The target is a bacterial ABM domain-containing protein.

Target sequence: MFISLSSFTVANDMGQATKEAFINRPHLVDKAPGFIRMEVFTAHENPNEFWLMSYWENEESFKVWYDSHQYHDSHSGIPKGVKLAPKSVWVKYFNHVGD

Starting minibinder: SNKYRGRYIVVEITAGDRVIRVYMPRENVSLRRVQEAVRAILEADPDATEDDIEAALAAARVFFFLMFLLGISEVEIDVGGRRVVFRVSDDYNQ

A model of the two together, with the target as the first chain:
């Protein structure tokens, strides 16, 4: 099992909107071959700090999904963007050891 | 289907005073091409460090997650004192 982490902190007062977007997200990635699940957390002491964990059968299935997306535009105009706090972006990969 | 949308999207990358546009088929959007573009901008900047490049590559990845999972069309981050912005839109001219 291959695990992908993206972590970031939202800086432009869009933390709650981002949280609500994750709660209501379209589950299109759930159809990707080799996708197992995704989990989204906010840090207990900082509701603007997001940790996004995606779980894949293997690294190849993640890379196939990551390299080939169909764009699904959900805006009817130019939507408000998200500003990330400097030095808050982390990307890391994990292998599952146990539970 | 998107019968009145273009066949391409454009990811516009701003880093400081430099702008690059990456055109991709709507059905095959590649983070690698976006990361190659932002790396090229920063490698051309004599003040950019390897840490700045890595931060921008990570930000591009977060932009792709937010775009594909949530439909957010713009992500901004300050990297080494420069404003880096990733923005996606339809390319109606293709």
């Amino acid at each position: 099992m291959f695990i992908s982490l993206s972590s970031f902190t939202v800086a432009n007062d869009m933390g709650q909107a981002t949280k609500e977007a994750f709660i209501n997200r379209p589950h299109l990635v759930d159809k990707a071959p080799g996708f197992i699940r995704m989990e989204v957390f906010t840090a207990h002491e900082n509701p603007n700090e997001f940790w996004l964990m995606s779980y894949w059968e293997n690294e190849e299935s993640f890379k196939v999904w990551y390299d080939s997306h169909q764009y699904h535009d959900s805006h009817s105009g130019i939507p408000k963007g998200v500003k990330l706090a400097p030095k808050s972006v982390w990307v890391k990969y994990f292998n599952h050891v146990g539970d | 289907s998107n019968k009145y949308r273009g066949r391409y999207i454009v990811v516009e990358i701003t880093a400081g005073d430099r702008v690059i546009r990456v055109y991709m088929p709507r059905e095959n959007v590649s983070l690698r091409r976006v990361q190659e573009a932002v790396r090229a901008i920063l490698e051309a900047d004599p003040d950019a460090t390897e840490d700045d490049i890595e931060a921008a590559l990570a930000a591009a990845r977060v932009f792709f997650f937010l775009m594909f999972l949530l439909g957010i069309s713009e992500v901004e981050i300050d990297v080494g004192g420069r404003r880096v912005v990733f923005r996606v839109s339809d390319d109606y001219n293709q």

All structures and binding outcomes here come from computation, and none has been measured.

## Mutant 1

The starting binder receives V to M at position 29, L to F at position 66 and E to R at position 76. Predicted affinity is much lower. M29 loses a backbone hydrogen bond to target H69, F66 trades target F22 for V82, and R76 gives up the salt bridge to target K83. Any of these losses could contribute, and the start remains the current lead.

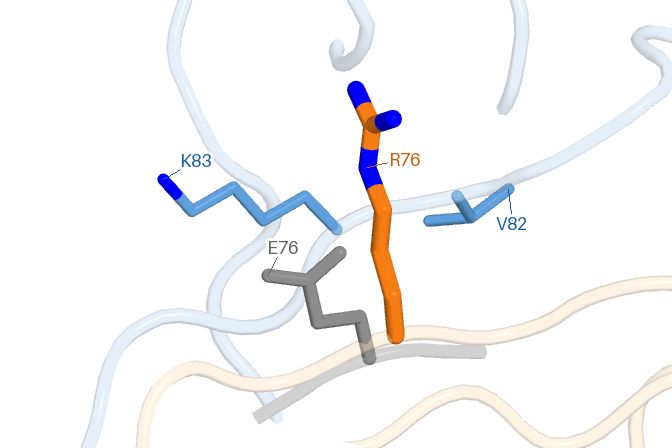
E to R at position 76 beside target V82 and K83, with the old side chain gray, the new one orange and target residues blue. Only one of the repeated predictions is pictured each time, with dashes for its possible hydrogen bonds; the text goes by what most predictions agree on, which may be fewer bonds.

## Mutant 2

With A to Y at position 58 and L to M at position 70, this is expected to be a weaker binder. On the binder's second helix, Y58 extends from target V89 to W90 and V91, while M70 keeps target A21 and F22. Binder R61 loses target Y93, but the contacts offer no clear cause.

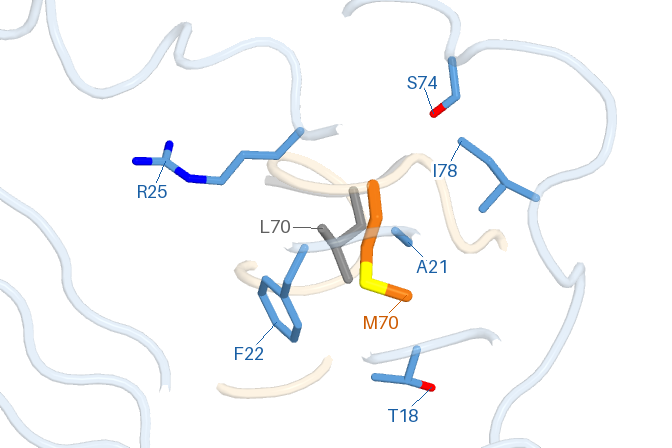
L to M at position 70, with target A21, F22 and R25.

## Mutant 3

Combining R to N at position 5 with V to Y at position 62 is predicted to be severely damaging. N5 loses the salt bridge to target D73. Helical V62 sits against target F8 and L84; tyrosine leaves L84 and hydrogen-bonds to target S6, S7 and W90. The ring may be too bulky here despite those bonds.

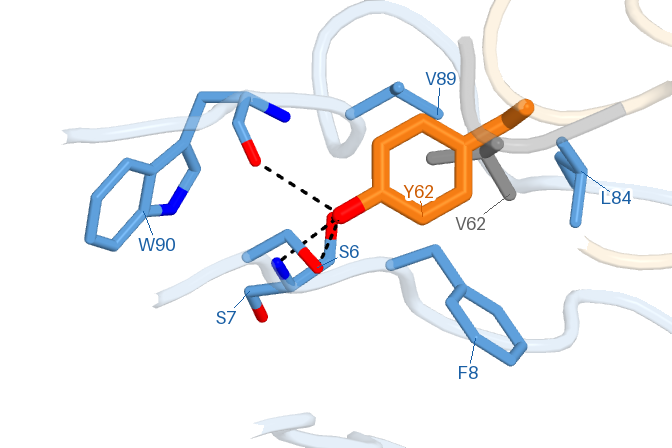
V to Y at position 62, with target S6, F8, L84 and W90.

## Mutant 4

The edits are V to R at position 29, E to P at position 74 and E to N at position 76. Predicted affinity is lower. All three keep their backbone hydrogen bonds to the target, but N76 loses the salt bridge to target K83. Proline may also strain the binder's third strand, which pairs with target V82 and L84.

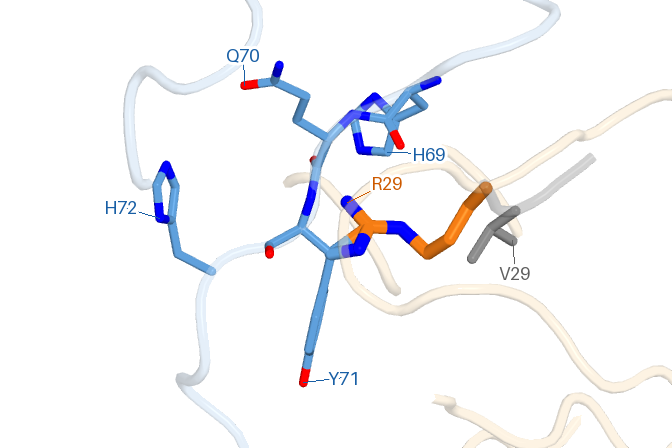
V to R at position 29, with target H69, Q70 and Y71.

## Mutant 5

A to W at position 59, V to Y at position 75 and R to M at position 87 are together predicted to diminish binding sharply. The complex cannot be placed reliably, so the new contacts are unknown. Beforehand, binder A59 grazes target V89 and binder V75 rests on target L84; crowding by the new rings is only a guess.

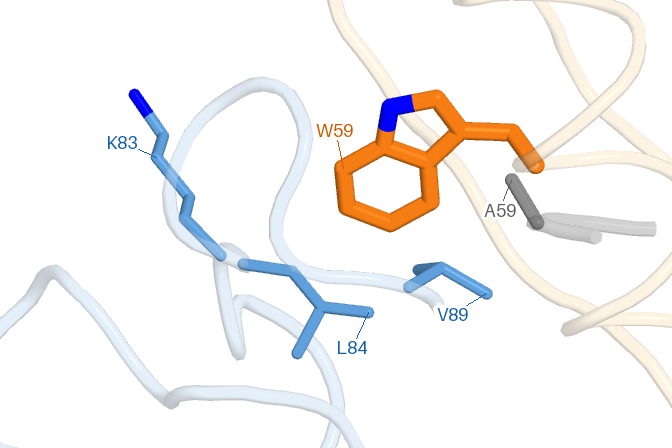
A to W at position 59, with target K83, L84 and V89.

## Mutant 6

R to V at position 87 plus D to E at position 90 is predicted to be tolerated, without a gain. Binder position 87 makes no lasting contact either way. E90 reaches target Y71 but, like aspartate, leaves a negative charge beside target D73.

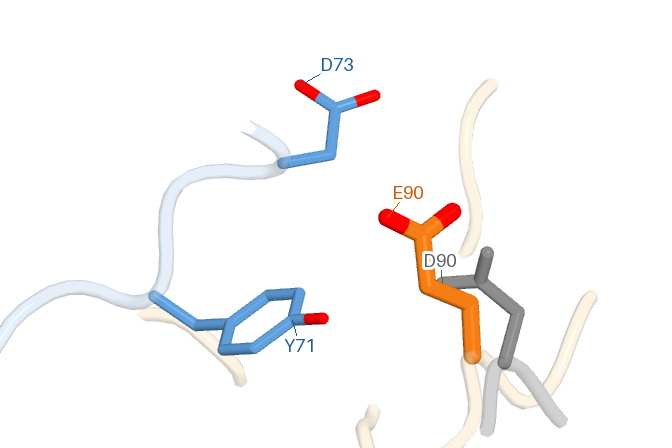
D to E at position 90, with target Y71 and D73.

## Mutant 7

After R to K at position 5 and R to V at position 26, predicted affinity is about the same. These loop edits remove a salt bridge to target D73 and a backbone hydrogen bond to target Y71. Binder Y4 and R7 now meet that tyrosine, perhaps compensating.

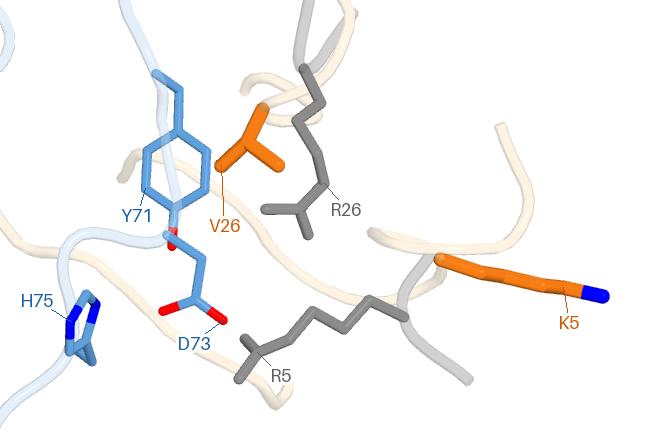
R to V at position 26 and R to K at position 5, with target Y71 and D73.

## Mutant 8

Pairing R to W at position 5 with S to L at position 73 is predicted to be neutral. W5 lets go of target D73, though binder R26 takes over the salt bridge. L73, replacing a serine with no persistent contact, only brushes target Y71. Binder R5 looks dispensable.

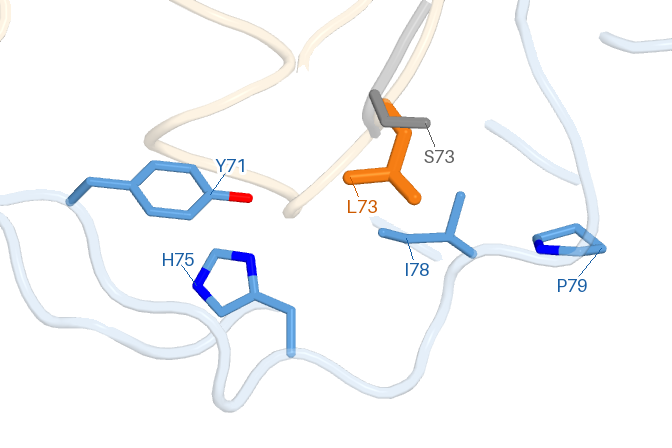
S to L at position 73, with target Y71, I78 and P79.

## Mutant 9

V to T at position 29 and L to Y at position 66 are jointly predicted to be damaging. T29 retains its backbone bond to target H69. Y66 hydrogen-bonds to target T18 but leaves target F22, as phenylalanine does in mutant 1. Leucine may fit this hydrophobic patch better than a ring.

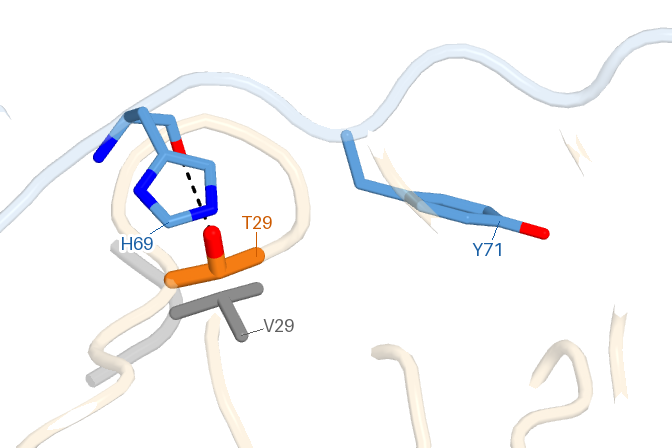
V to T at position 29, with target H69 and Y71.

## Mutant 10

With V to L at position 29 and F to V at position 68, predicted affinity is essentially unchanged. L29 swaps its backbone bond to target H69 for packing, while V68 keeps target H69 and adds W65. Losing that bond therefore seems insufficient to explain mutant 1.

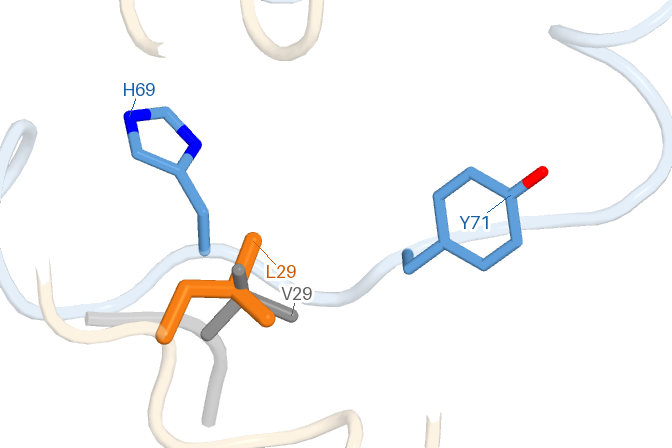
V to L at position 29, with target H69 and Y71.

## Mutant 11

A to E at position 55 with D to Y at position 90 is predicted to boost binding. Where alanine has no regular partner, E55 lies against target K87 and hydrogen-bonds to its backbone. Y90 contacts target Y71 and D73, removing the like-charge pairing that mutant 6 preserves. Either edit could be responsible, and both enter the current lead.

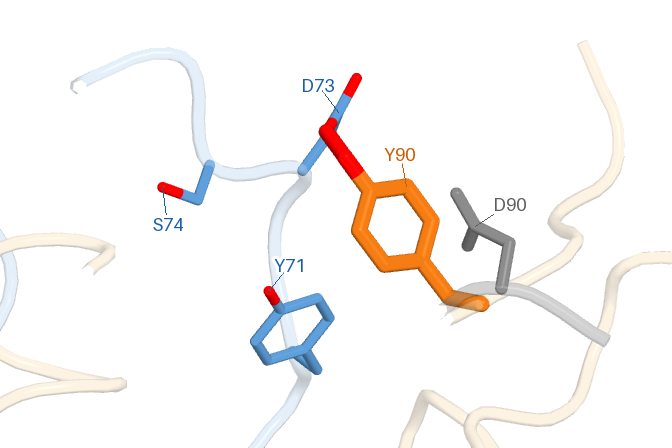
D to Y at position 90, with target Y71, D73 and S74.

## Mutant 12

This mutant carries L to R at position 70, S to R at position 73 and Y to H at position 90. It is expected to be a stronger binder than mutant 11. R70 moves from target A21 and F22 to P26 and H75. Binder R73 keeps serine's link to the target K80 backbone and adds a salt bridge to target D73, to which binder H90 now hydrogen-bonds. Complementing that acid plausibly helps, and all three edits carry forward.

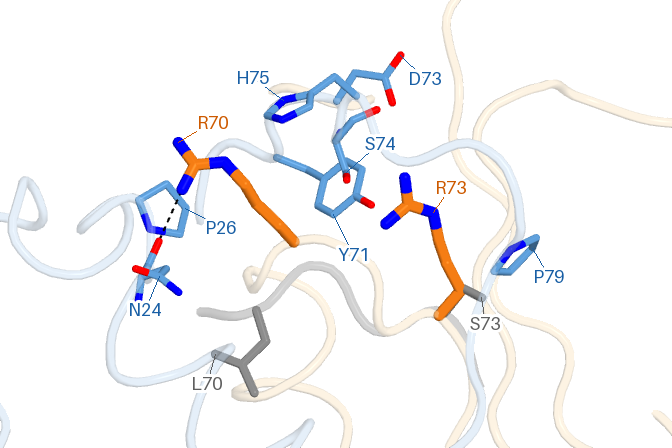
L to R at position 70 and S to R at position 73, with target P26, D73 and H75 and the old binder overlaid on the new pose.

## Mutant 13

M to Y at position 67 and R to K at position 70 are predicted to be tolerated, roughly matching the current lead. Y67 stays on target Y71 and adds a hydrogen bond to target H69, while K70 loses arginine's packing against target P26 and H75. The effects may be small or may cancel; neither edit is kept.

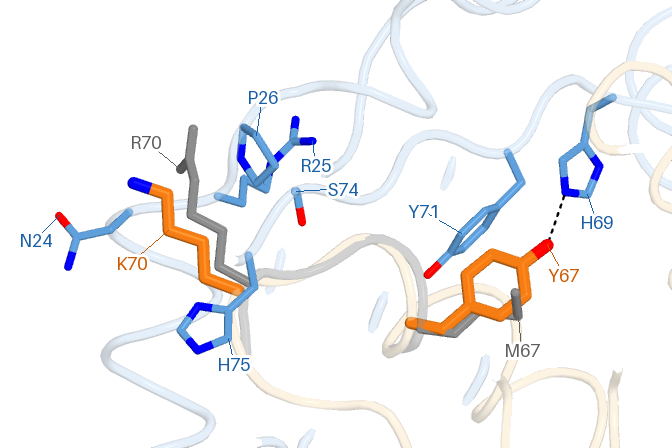
R to K at position 70 and M to Y at position 67, with target P26, H69, Y71 and H75.

## Mutant 14

For V to L at position 62 with F to L at position 68, predicted affinity is far lower. L62 still touches target F8 and L84, whereas L68 abandons target H69 and Y71 for W65. Since mutant 10 accommodates valine at position 68, a ring seems optional there. Losing target H69, or crowding at binder position 62, may matter more.

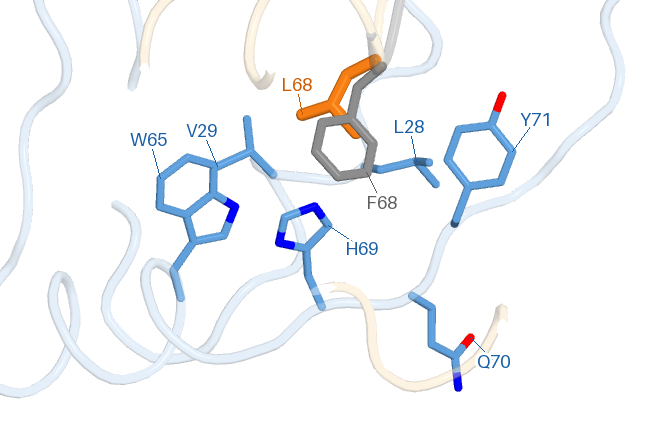
F to L at position 68, with target W65, H69 and Y71.

## Mutant 15

R to K at position 32 alongside L to V at position 69 is predicted to diminish binding. In the current lead, R32 on the first helix makes a backbone bond to target Y66 and a salt bridge to target D67; lysine hardly reaches either. V69 retains target A21, F22 and R25, so the lysine is the likelier cause.

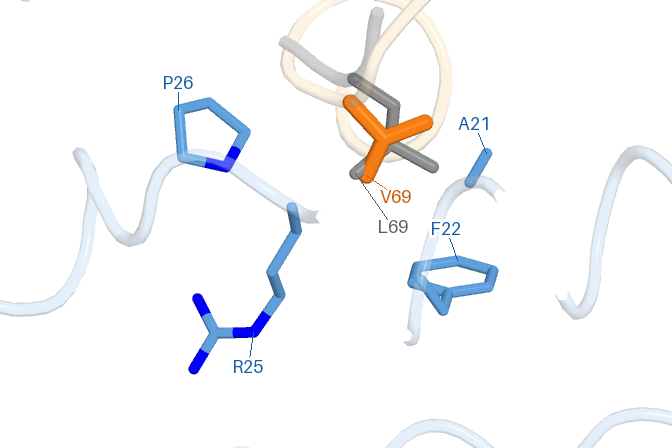
L to V at position 69, with target A21, F22 and R25.

## Mutant 16

F to D at position 65 with R to L at position 70 is predicted to be advantageous. Binder F65 lies against target M38, L52 and W65. Aspartate keeps only L52 but hydrogen-bonds to target S6 and Y66, whose hydroxyls may offset the cost of a charge in hydrophobic surroundings. The restored L70 returns to target A21 and F22. The two contributions cannot be separated, and this becomes the current lead.

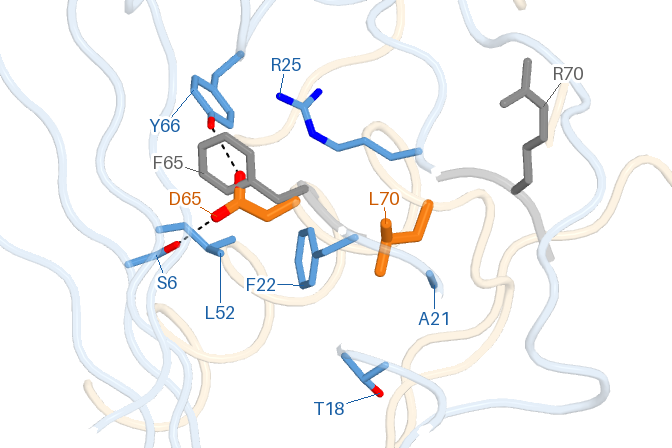
R to L at position 70 and F to D at position 65, with target S6, A21, F22 and Y66 and the old binder overlaid on the new pose.

## Mutant 17

With V to N at position 29 and V to Q at position 62, a weaker binder is expected. N29 preserves the backbone bonds to target S68 and H69. Q62 adds hydrogen bonds to target S6, S7 and W90, but puts a larger, polar group against target F8, L84 and V89, probably a poor match. Neither edit is kept.

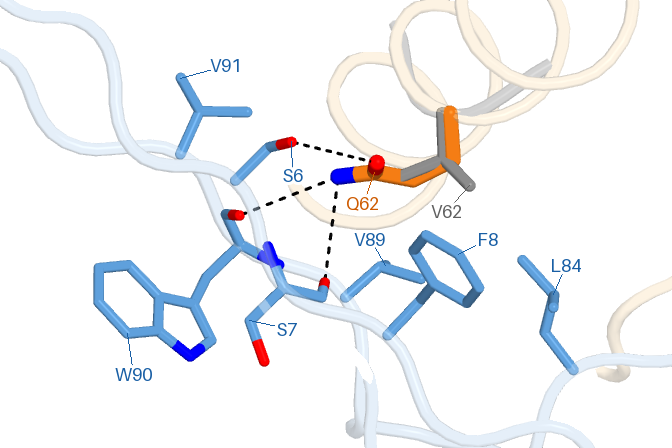
V to Q at position 62, with target S6, F8, L84 and V89.

## What the predictions favor

Mutant 16 is the best overall, with much higher predicted affinity than the start. It differs by E55, D65, R73 and H90.

Final sequence: SNKYRGRYIVVEITAGDRVIRVYMPRENVSLRRVQEAVRAILEADPDATEDDIEEALAAARVFFDLMFLLGIREVEIDVGGRRVVFRVSHDYNQ

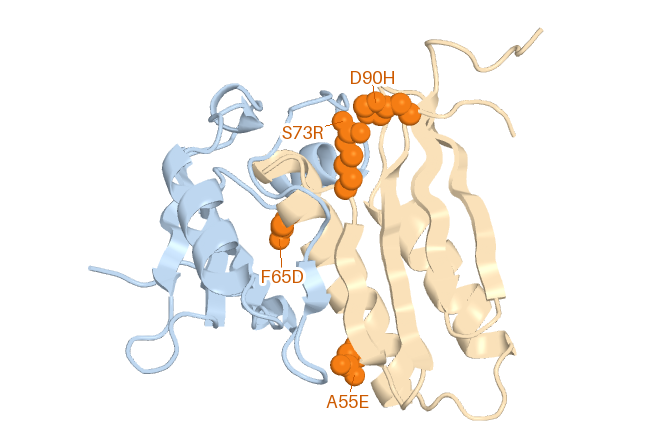
The final complex, with the target pale blue, the binder pale orange and side chains that differ from the start as orange spheres.

The predictions favor a binder helix with compact V62 against target F8 and L84, and leucines at 66, 69 and 70 around target F22, although position 70 also accepts arginine. The same helix supplies polar partners: E55 for the target K87 backbone, R61 for target S4, and D65 for target S6 and Y66.

On the flanks, the binder's third strand pairs with target V82 and L84, preferably with acidic E76 facing target K83, and binder residues 26 to 32 follow target Y66 to Y71. Near target D73, the favored binder residues are positive or hydrogen-bonding, such as R73 and H90.

The models argue against enlarging binder position 62, placing aromatics at 66, removing the acid at 76, swapping R32 for lysine or leaving an acid at 90. Every mutant combines edits, so these single-position preferences remain inferences.